Nanobody swaps against a Shewanella cadherin-like protein

The surface this nanobody covers, on a cadherin-like domain-containing protein from Shewanella, is made of beta strands, neighbouring loops and a short helix near the end of the chain. All structures and outcomes here are computed, not measured, so the predicted effects may be mistaken.

Target: SDIDSTLSVVSFTVNSNTVTAGTTVALEGGSLIINADGSYTFTPNANWNGQVPVITYTTNTGSTATLTINITPVDDPSVLVN

Starting nanobody: QVQLQESGGGLVQPGGSLRLSCAASGYTIDDYDHNWVRQAPGEGREWVSGIAAGENITYYADSVKGRFTIARDNVKNTLYLLMDSLKSDDTAVYYCARLDGQSFFPSAFDYWGQGTQVTVSS

Structure prediction before any mutation:
Amino acid sequence: SDIDSTLSVVSFTVNSNTVTAGTTVALEGGSLIINADGSYTFTPNANWNGQVPVITYTTNTGSTATLTINITPVDDPSVLVN
Amino acid sequence: QVQLQESGGGLVQPGGSLRLSCAASGYTIDDYDHNWVRQAPGEGREWVSGIAAGENITYYADSVKGRFTIARDNVKNTLYLLMDSLKSDDTAVYYCARLDGQSFFPSAFDYWGQGTQVTVSS
């Protein structure tokens, strides 16, 4: 990005629907917002453990990238026990 | 007094595995969102993965999904990145970072470790 410019998110796409950054999107498993400053929050529905659709976001520089969200039902003890 | 210290990097062959550790001191790791960020030589910093404070929600960039796993051990106050199926494109210095919230943009992160080098080459 430009040295004198702040990188920002312009829009994001989930399930083929593109919305402006700062818009809350309802998904089967919860809600998602991605803000212009790059912050994001996924709020899962209670007891949801399905797959969250892949999210694609677009920046003010025209670049695109994806975000994958996993909800795990427990801590992953295999990483910690060894 | 807040410190993050990465370890566990090294030289590994393509297809190999590595586990990175990030020991946190001066605060309780479960109270904050944490992330792994990497920087390849001559490139900008790239967000890799995040884990939500107090929750079992993990986030991954598409470039590492299915190969990397972020985890938290609240007893040891330590963050981990389990790296499987490593590729040459994964070669980078890996940093752990703390933010009050989640962001794709590394410039938003409050505290950073010193980094640990991961090199994937045959």
């Amino acid at each position: 990005s430009d040295i004198d410019s702040t990188l920002s998110v312009v829009s994001f796409t989930v399930n083929s629907n593109t919305v402006t950054a700062g818009t809350t999107v309802a998904l089967e498993g919860g809600s998602l917002i991605i803000n212009a400053d790059g912050s994001y929050t996924f709020t899962p529905n209670a007891n949801w453990n399905g797959q969250v659709p892949v999210i694609t976001y677009t920046t003010n520089t025209g670049s695109t990238a994806t975000l994958t969200i996993n909800i795990t039902p427990v801590d992953d003890p295999s990483v910690l026990v060894n | 007094q807040v410190q993050l210290q990465e370890s566990g990097g090294g030289l590994v062959q393509p297809g190999g595995s590595l586990r990175l550790s990030c020991a946190a001191s001066g605060y309780t790791i479960d109270d904050y969102d944490h992330n792994w960020v990497r920087q390849a030589p001559g490139e900008g910093r790239e967000w890799v993965s995040g884990i939500a404070a107090g929750e079992n929600i993990t986030y991954y960039a598409d470039s590492v999904k299915g190969r990397f796993t972020i985890a938290r051990d609240n007893v040891k106050n330590t963050l981990y990145l389990l790296m499987d199926s490593l590729k040459s494109d994964d070669t980078a210095v890996y940093y752990c970072a703390r933010l009050d919230g989640q962001s794709f943009f590394p410039s938003a992160f409050d505290y950073w470790g010193q980094g640990t080098q991961v090199t994937v080459s045959s």

Residues are numbered sequentially along each chain, not by an antibody scheme. At the start, the binder's CDR2 loop and adjoining framework form backbone hydrogen bonds with target T68, N70 and T72, and its CDR3 loop does the same with target G38 and Y40. Other framework residues meet the target helix at V79 and L80. Each design makes one or more swaps in the best binder so far, called the reference, and is compared with it.

1. What follows from E55A/T58S/F104L, spanning CDR2 and CDR3? Result: The design ranks higher and becomes the reference. Binder position 55 has no lasting contact before or after, and 58 keeps its backbone bond to target N70. At 104, leucine retains the backbone bond to target G38 and contact with Y40 and Y57, but no longer reaches I34. Binder S103 loses its hydrogen bond to target G38. These contacts do not explain the gain, and this design alone credits no single swap.

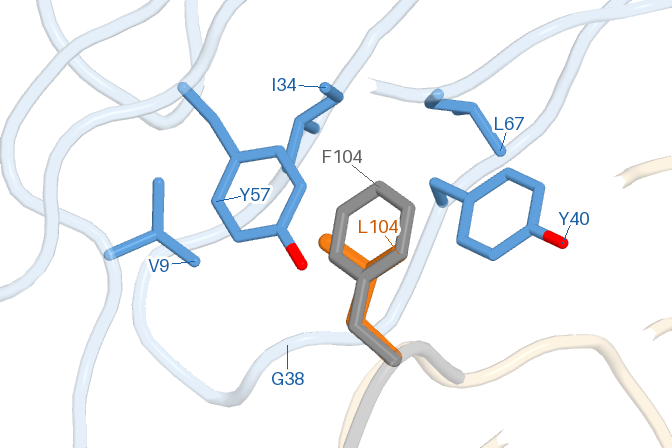
F104L, with the old side chain gray, the new one orange, and target residues including I34, G38, Y40 and Y57 blue. Here and below, any dashes link polar atoms that lie close in one sampled model; a bond that most other predictions lack is treated as absent in the text.

2. How does Y59F/S103V/F105N compare? Result: It is far less likely to bind, by the model, and cannot be placed reliably. In the reference, binder Y59 lies against target Y40, L67 and I69, binder S103 grazes target D37 to Y40, and binder F105 covers target L7, S8, V9, D37 and G38. Trading that last ring for a small polar amide may cost packing, but the swaps are not separated.

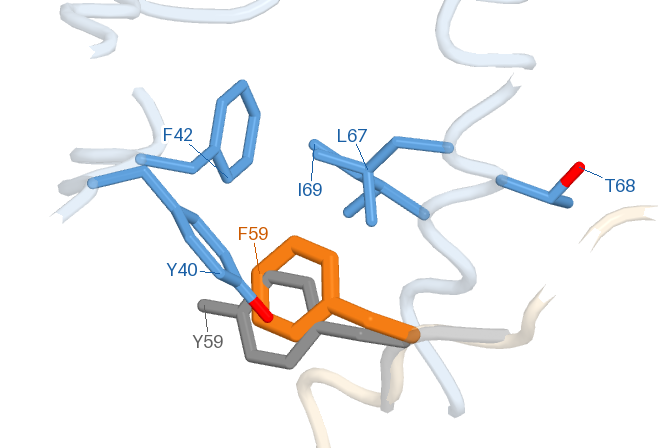
Y59F, laid onto the reference pose, near target Y40, L67 and I69.

3. What does G101V do in CDR3? Result: The modelled interaction gets weaker. Glycine has no persistent contact, whereas valine rests against target S39. An added contact is not automatically useful: in this version of the loop, the branched side chain may restrict a shape that glycine allows.

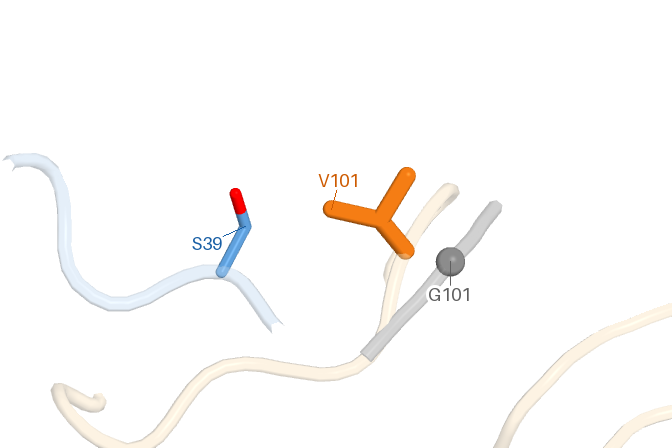
G101V beside target S39.

4. Does D100E, one position earlier, matter? Result: The ranking is about the same, and the reference stays. Neither acid contacts the target steadily, which fits the indifference to a longer side chain of the same charge.

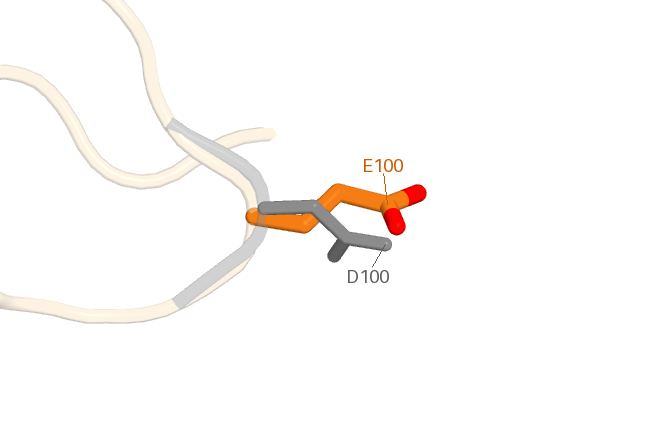
D100E, with no target residue near enough to draw.

5. Where does Y59I/Q102T/S103N rank? Result: It ranks lower, with an uncertain binding position. The swaps replace the aromatic binder Y59, the lightly touching S103, and Q102, which lies against target Y40 and pairs with its backbone. Isoleucine may cover target Y40, L67 and I69 less well than a broad ring, though any of the swaps could be responsible.

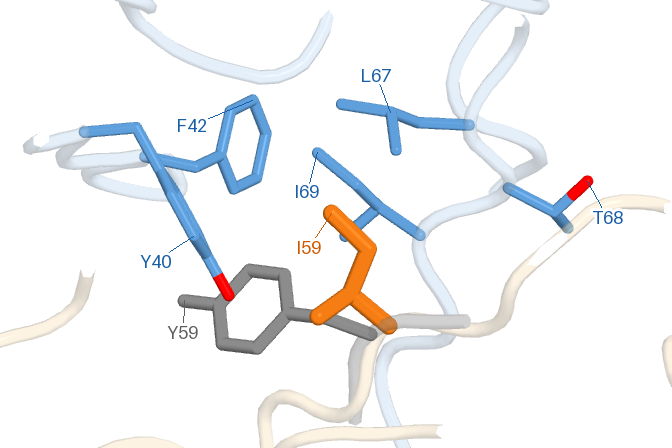
Y59I among target Y40, F42, L67 and I69.

6. What is the effect of S58G/S103G/F105Y? Result: It underperforms badly in silico, and no dependable complex emerges. Glycines may loosen the binder backbone where it meets target N70 and passes G38. Tyrosine also adds a hydroxyl to the ring that sits by target L7 and V9 in the reference. Their separate effects are unknown.

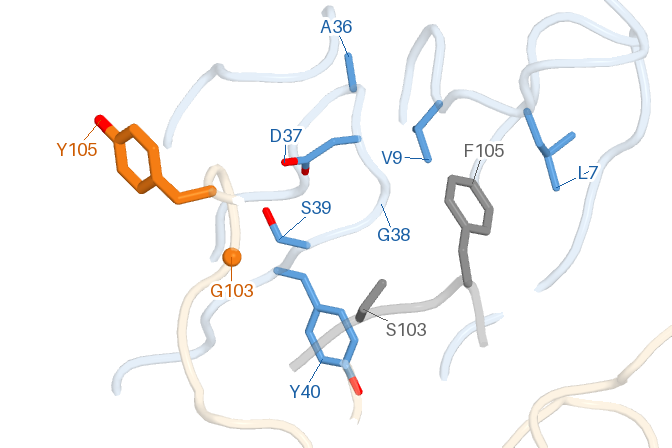
F105Y and S103G, laid onto the reference pose, near target L7, V9, D37 and G38.

7. What happens when S58T restores the starting residue in CDR2? Result: The modelled interaction is essentially unchanged, so the reference keeps serine. Both residues bond to target N70 through the backbone, which probably makes the extra methyl group unimportant. Binder R19 gains a hydrogen bond to the backbone of target V81, without evident benefit.

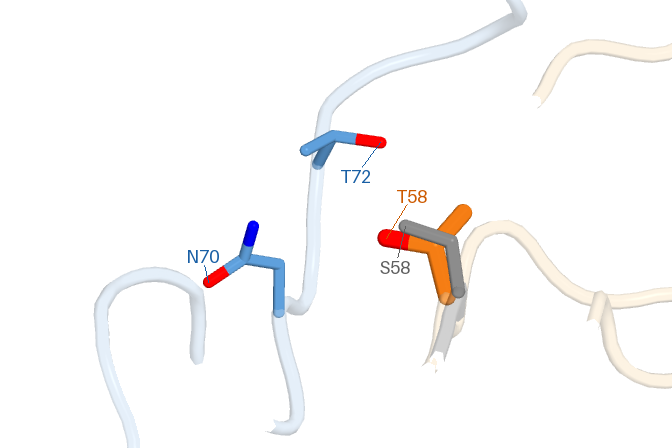
S58T beside target N70 and T72.

8. How does F105K fare in CDR3? Result: The design is less likely to bind, by the model, and its placement is unresolved. Phenylalanine offers a flat, nonpolar face to the target loops around L7, V9 and G38. A flexible, charged lysine apparently cannot substitute, even with the acidic target D37 nearby.

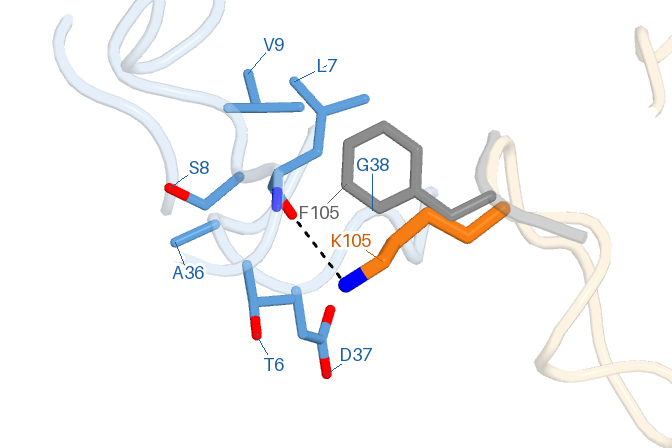
F105K with target L7, S8, V9, D37 and G38.

9. What comes of N56T/I57Y/S103Q? Result: It ranks far lower, leaving no trustworthy structure to inspect. In the reference, binder N56 pairs with the backbone of target T72, and binder I57 nestles against target F42 and P44. Larger side chains at 57 and 103 might crowd the interface, or branching at 56 might disturb the pairing.

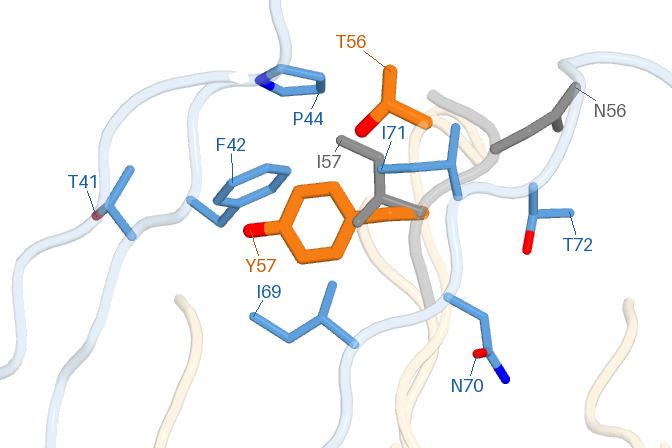
I57Y and N56T near target F42, P44, N70 and T72.

10. How does the model judge I57V/S58T/Q102P? Result: The modelled interaction gets much weaker, with no reliable arrangement of the chains. S58T alone is neutral, so suspicion falls on the others. Valine shortens the side chain facing target F42 and P44, while proline alters the backbone that pairs with target Y40.

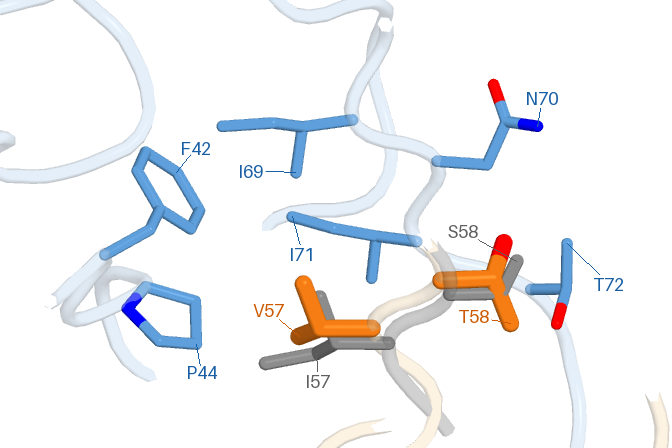
I57V and S58T near target F42, P44 and N70.

11. What about Q102P alone? Result: It is far less likely to bind, by the model, and again has no settled placement. Proline lacks an amide hydrogen and restricts backbone angles, so it plausibly disrupts pairing with target Y40, besides removing glutamine's contact there. This swap could be enough to account for design 10.

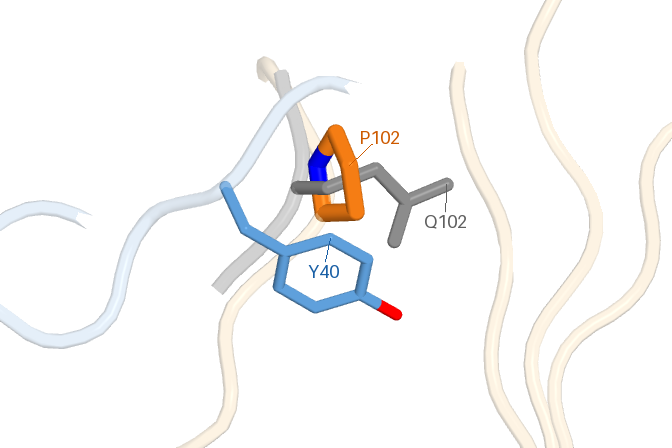
Q102P beside target Y40.

12. What does L99S do at the base of CDR3? Result: It outperforms the reference in silico and is carried forward. Neither leucine nor serine holds a contact with the target, so the contacts offer no explanation. A smaller, polar residue may change how the loop sits.

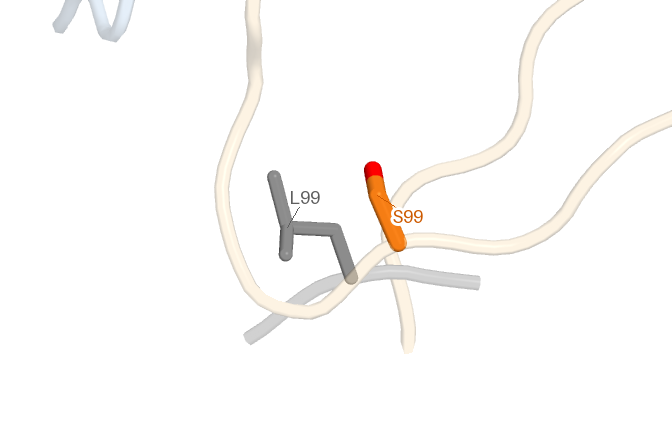
L99S, with no target residue close enough to show.

13. Does D30S in CDR1 make a difference? Result: It ranks about level with the reference and is not kept. Position 30 makes no stable target contact with or without its negative charge. Binder N56 picks up a further hydrogen bond to target T72, with no apparent effect on the ranking.

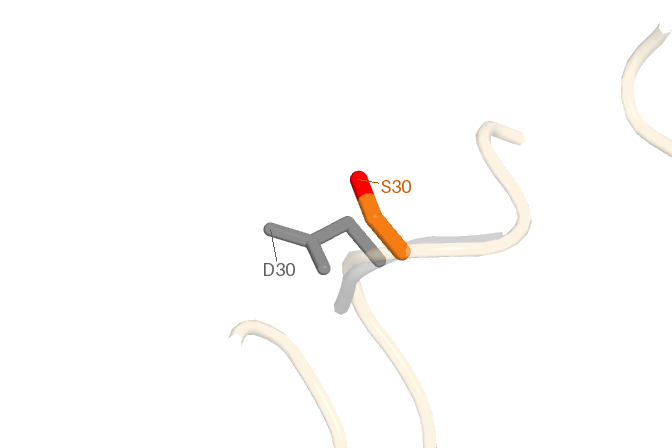
D30S, with no target residue within drawing range.

14. How does N56F/S103T/P106F perform? Result: It underperforms in silico. Binder F56 keeps the backbone pairing with target T72, adds a hydrogen bond there and reaches target V74 and D75. Position 103 still only brushes the target, and 106 stays out of steady contact. However, binder I57 loses target F42. That loss, the branching at 103 or the removal of a stiff proline could outweigh the new contacts.

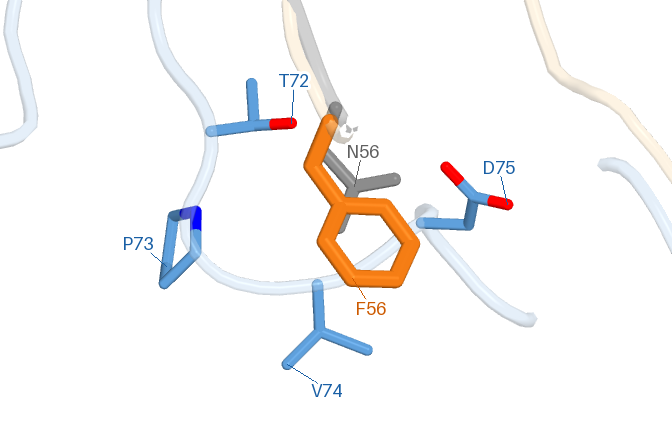
N56F with target T72, P73, V74 and D75.

15. Where does N56H/I57Q/L104Y stand? Result: It ranks much lower, and the model cannot place it with confidence. Glutamine puts a polar group where isoleucine meets the nonpolar target F42 and P44. Tyrosine adds bulk and a hydroxyl where leucine fits against target Y40 and Y57. Either could hurt, as could histidine beside target T72.

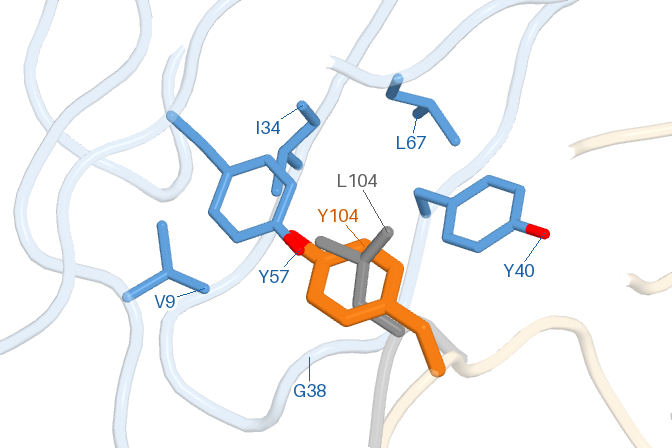
L104Y among target V9, I34, Y40 and Y57.

16. What does G101V do now that the reference carries S99? Result: The modelled interaction gets stronger, and this design becomes the reference. Valine only skims target S39, where glycine has no steady contact. Elsewhere, binder N56 gains a hydrogen bond to the backbone of target P73, and binder D73 and Y80 settle against target L80. Only L99S distinguishes this from design 3, suggesting that positions 99 and 101 jointly shape the loop and the binder's seating.

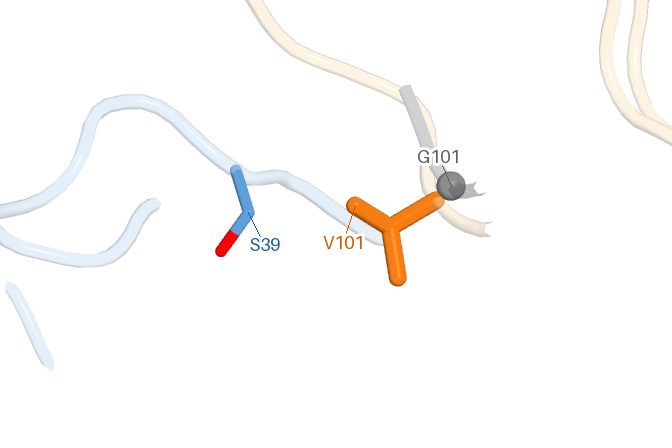
G101V next to target S39.

17. What is the effect of S103T by itself? Result: The design is far less likely to bind, by the model. Serine in the current reference hydrogen-bonds to the backbone of target G38, and threonine does too, while binder L104 gains contact with target L67. The contacts do not account for the drop; a branched side chain may strain this part of CDR3.

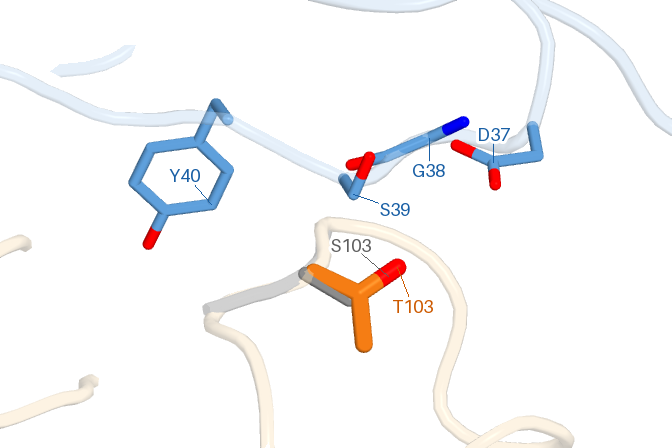
S103T with target D37, G38, S39 and Y40.

18. What if L104F restores the starting ring? Result: The design ranks lower. Phenylalanine keeps leucine's contacts with target G38, Y40 and Y57 and adds V9 and I34, but binder N56 loses its bond to target P73. The larger ring may shift the binder at CDR2's expense. This supports a contribution from F104L in design 1, though the background differs.

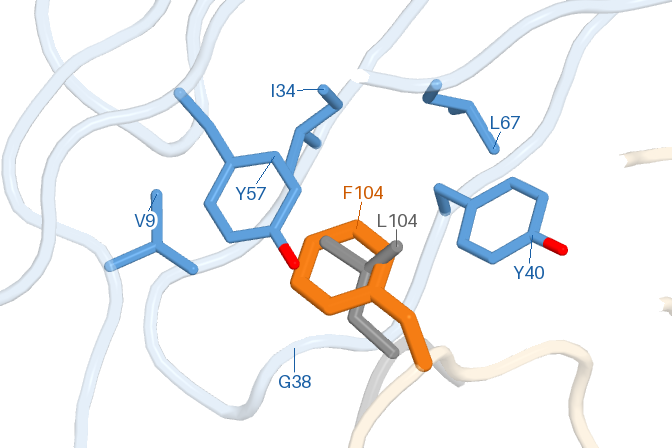
L104F among target V9, I34, G38, Y40 and Y57.

19. How does Q102I compare? Result: The modelled interaction gets much weaker. Like glutamine, isoleucine lies against target Y40 and bonds to its backbone. Binder W47 gains contact with target Y40, but binder Y59 loses target L67 and binder L82 loses target V79. Since proline also does poorly here, the position may need an unconstrained backbone and a side chain like glutamine's to seat the wider interface.

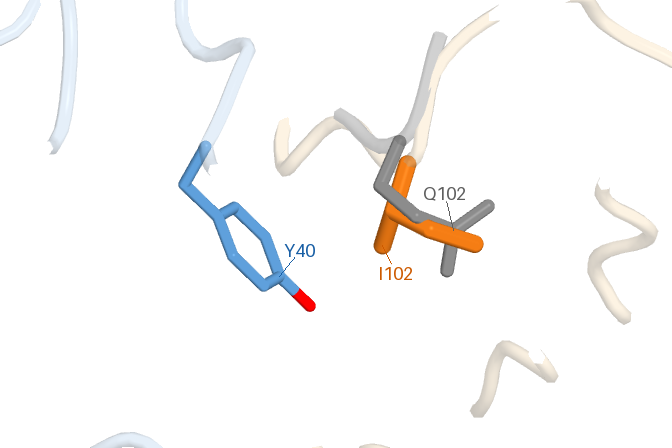
Q102I beside target Y40.

The best overall is design 16, carrying E55A/T58S/L99S/G101V/F104L. It ranks far higher than the start, and its interface is predicted with confidence.

Final nanobody: QVQLQESGGGLVQPGGSLRLSCAASGYTIDDYDHNWVRQAPGEGREWVSGIAAGANISYYADSVKGRFTIARDNVKNTLYLLMDSLKSDDTAVYYCARSDVQSLFPSAFDYWGQGTQVTVSS

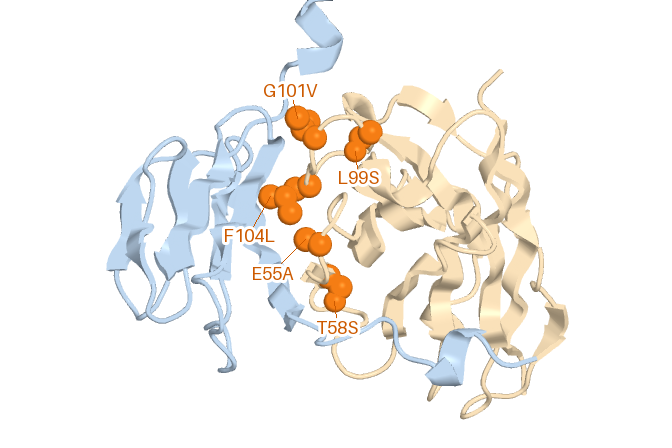
The final complex, with the target pale blue, the binder pale orange and the side chains that differ from the start as orange spheres.

The predictions favor a binder that pairs its backbone with the target's: binder 56, 58 and 60 with target T72, N70 and T68, and binder 102 and 104 with target Y40 and G38. Position 58 accepts serine or threonine. In CDR3, single swaps favor glutamine at 102, a small serine at 103, leucine over phenylalanine at 104, and phenylalanine over lysine at 105. Serine is favored at 99, and valine at 101 only alongside it.

The best model also keeps the nonpolar binder I57 against target F42 and P44, and the aromatic Y59 against target Y40, L67 and I69, though neither is swapped alone. Binder framework residues R19, A71, D73, Y80 and L82 hold the target helix and remain untested. The predictions argue against proline or isoleucine at 102, threonine at 103 and lysine at 105, and against choosing a larger side chain merely because it touches more of the target.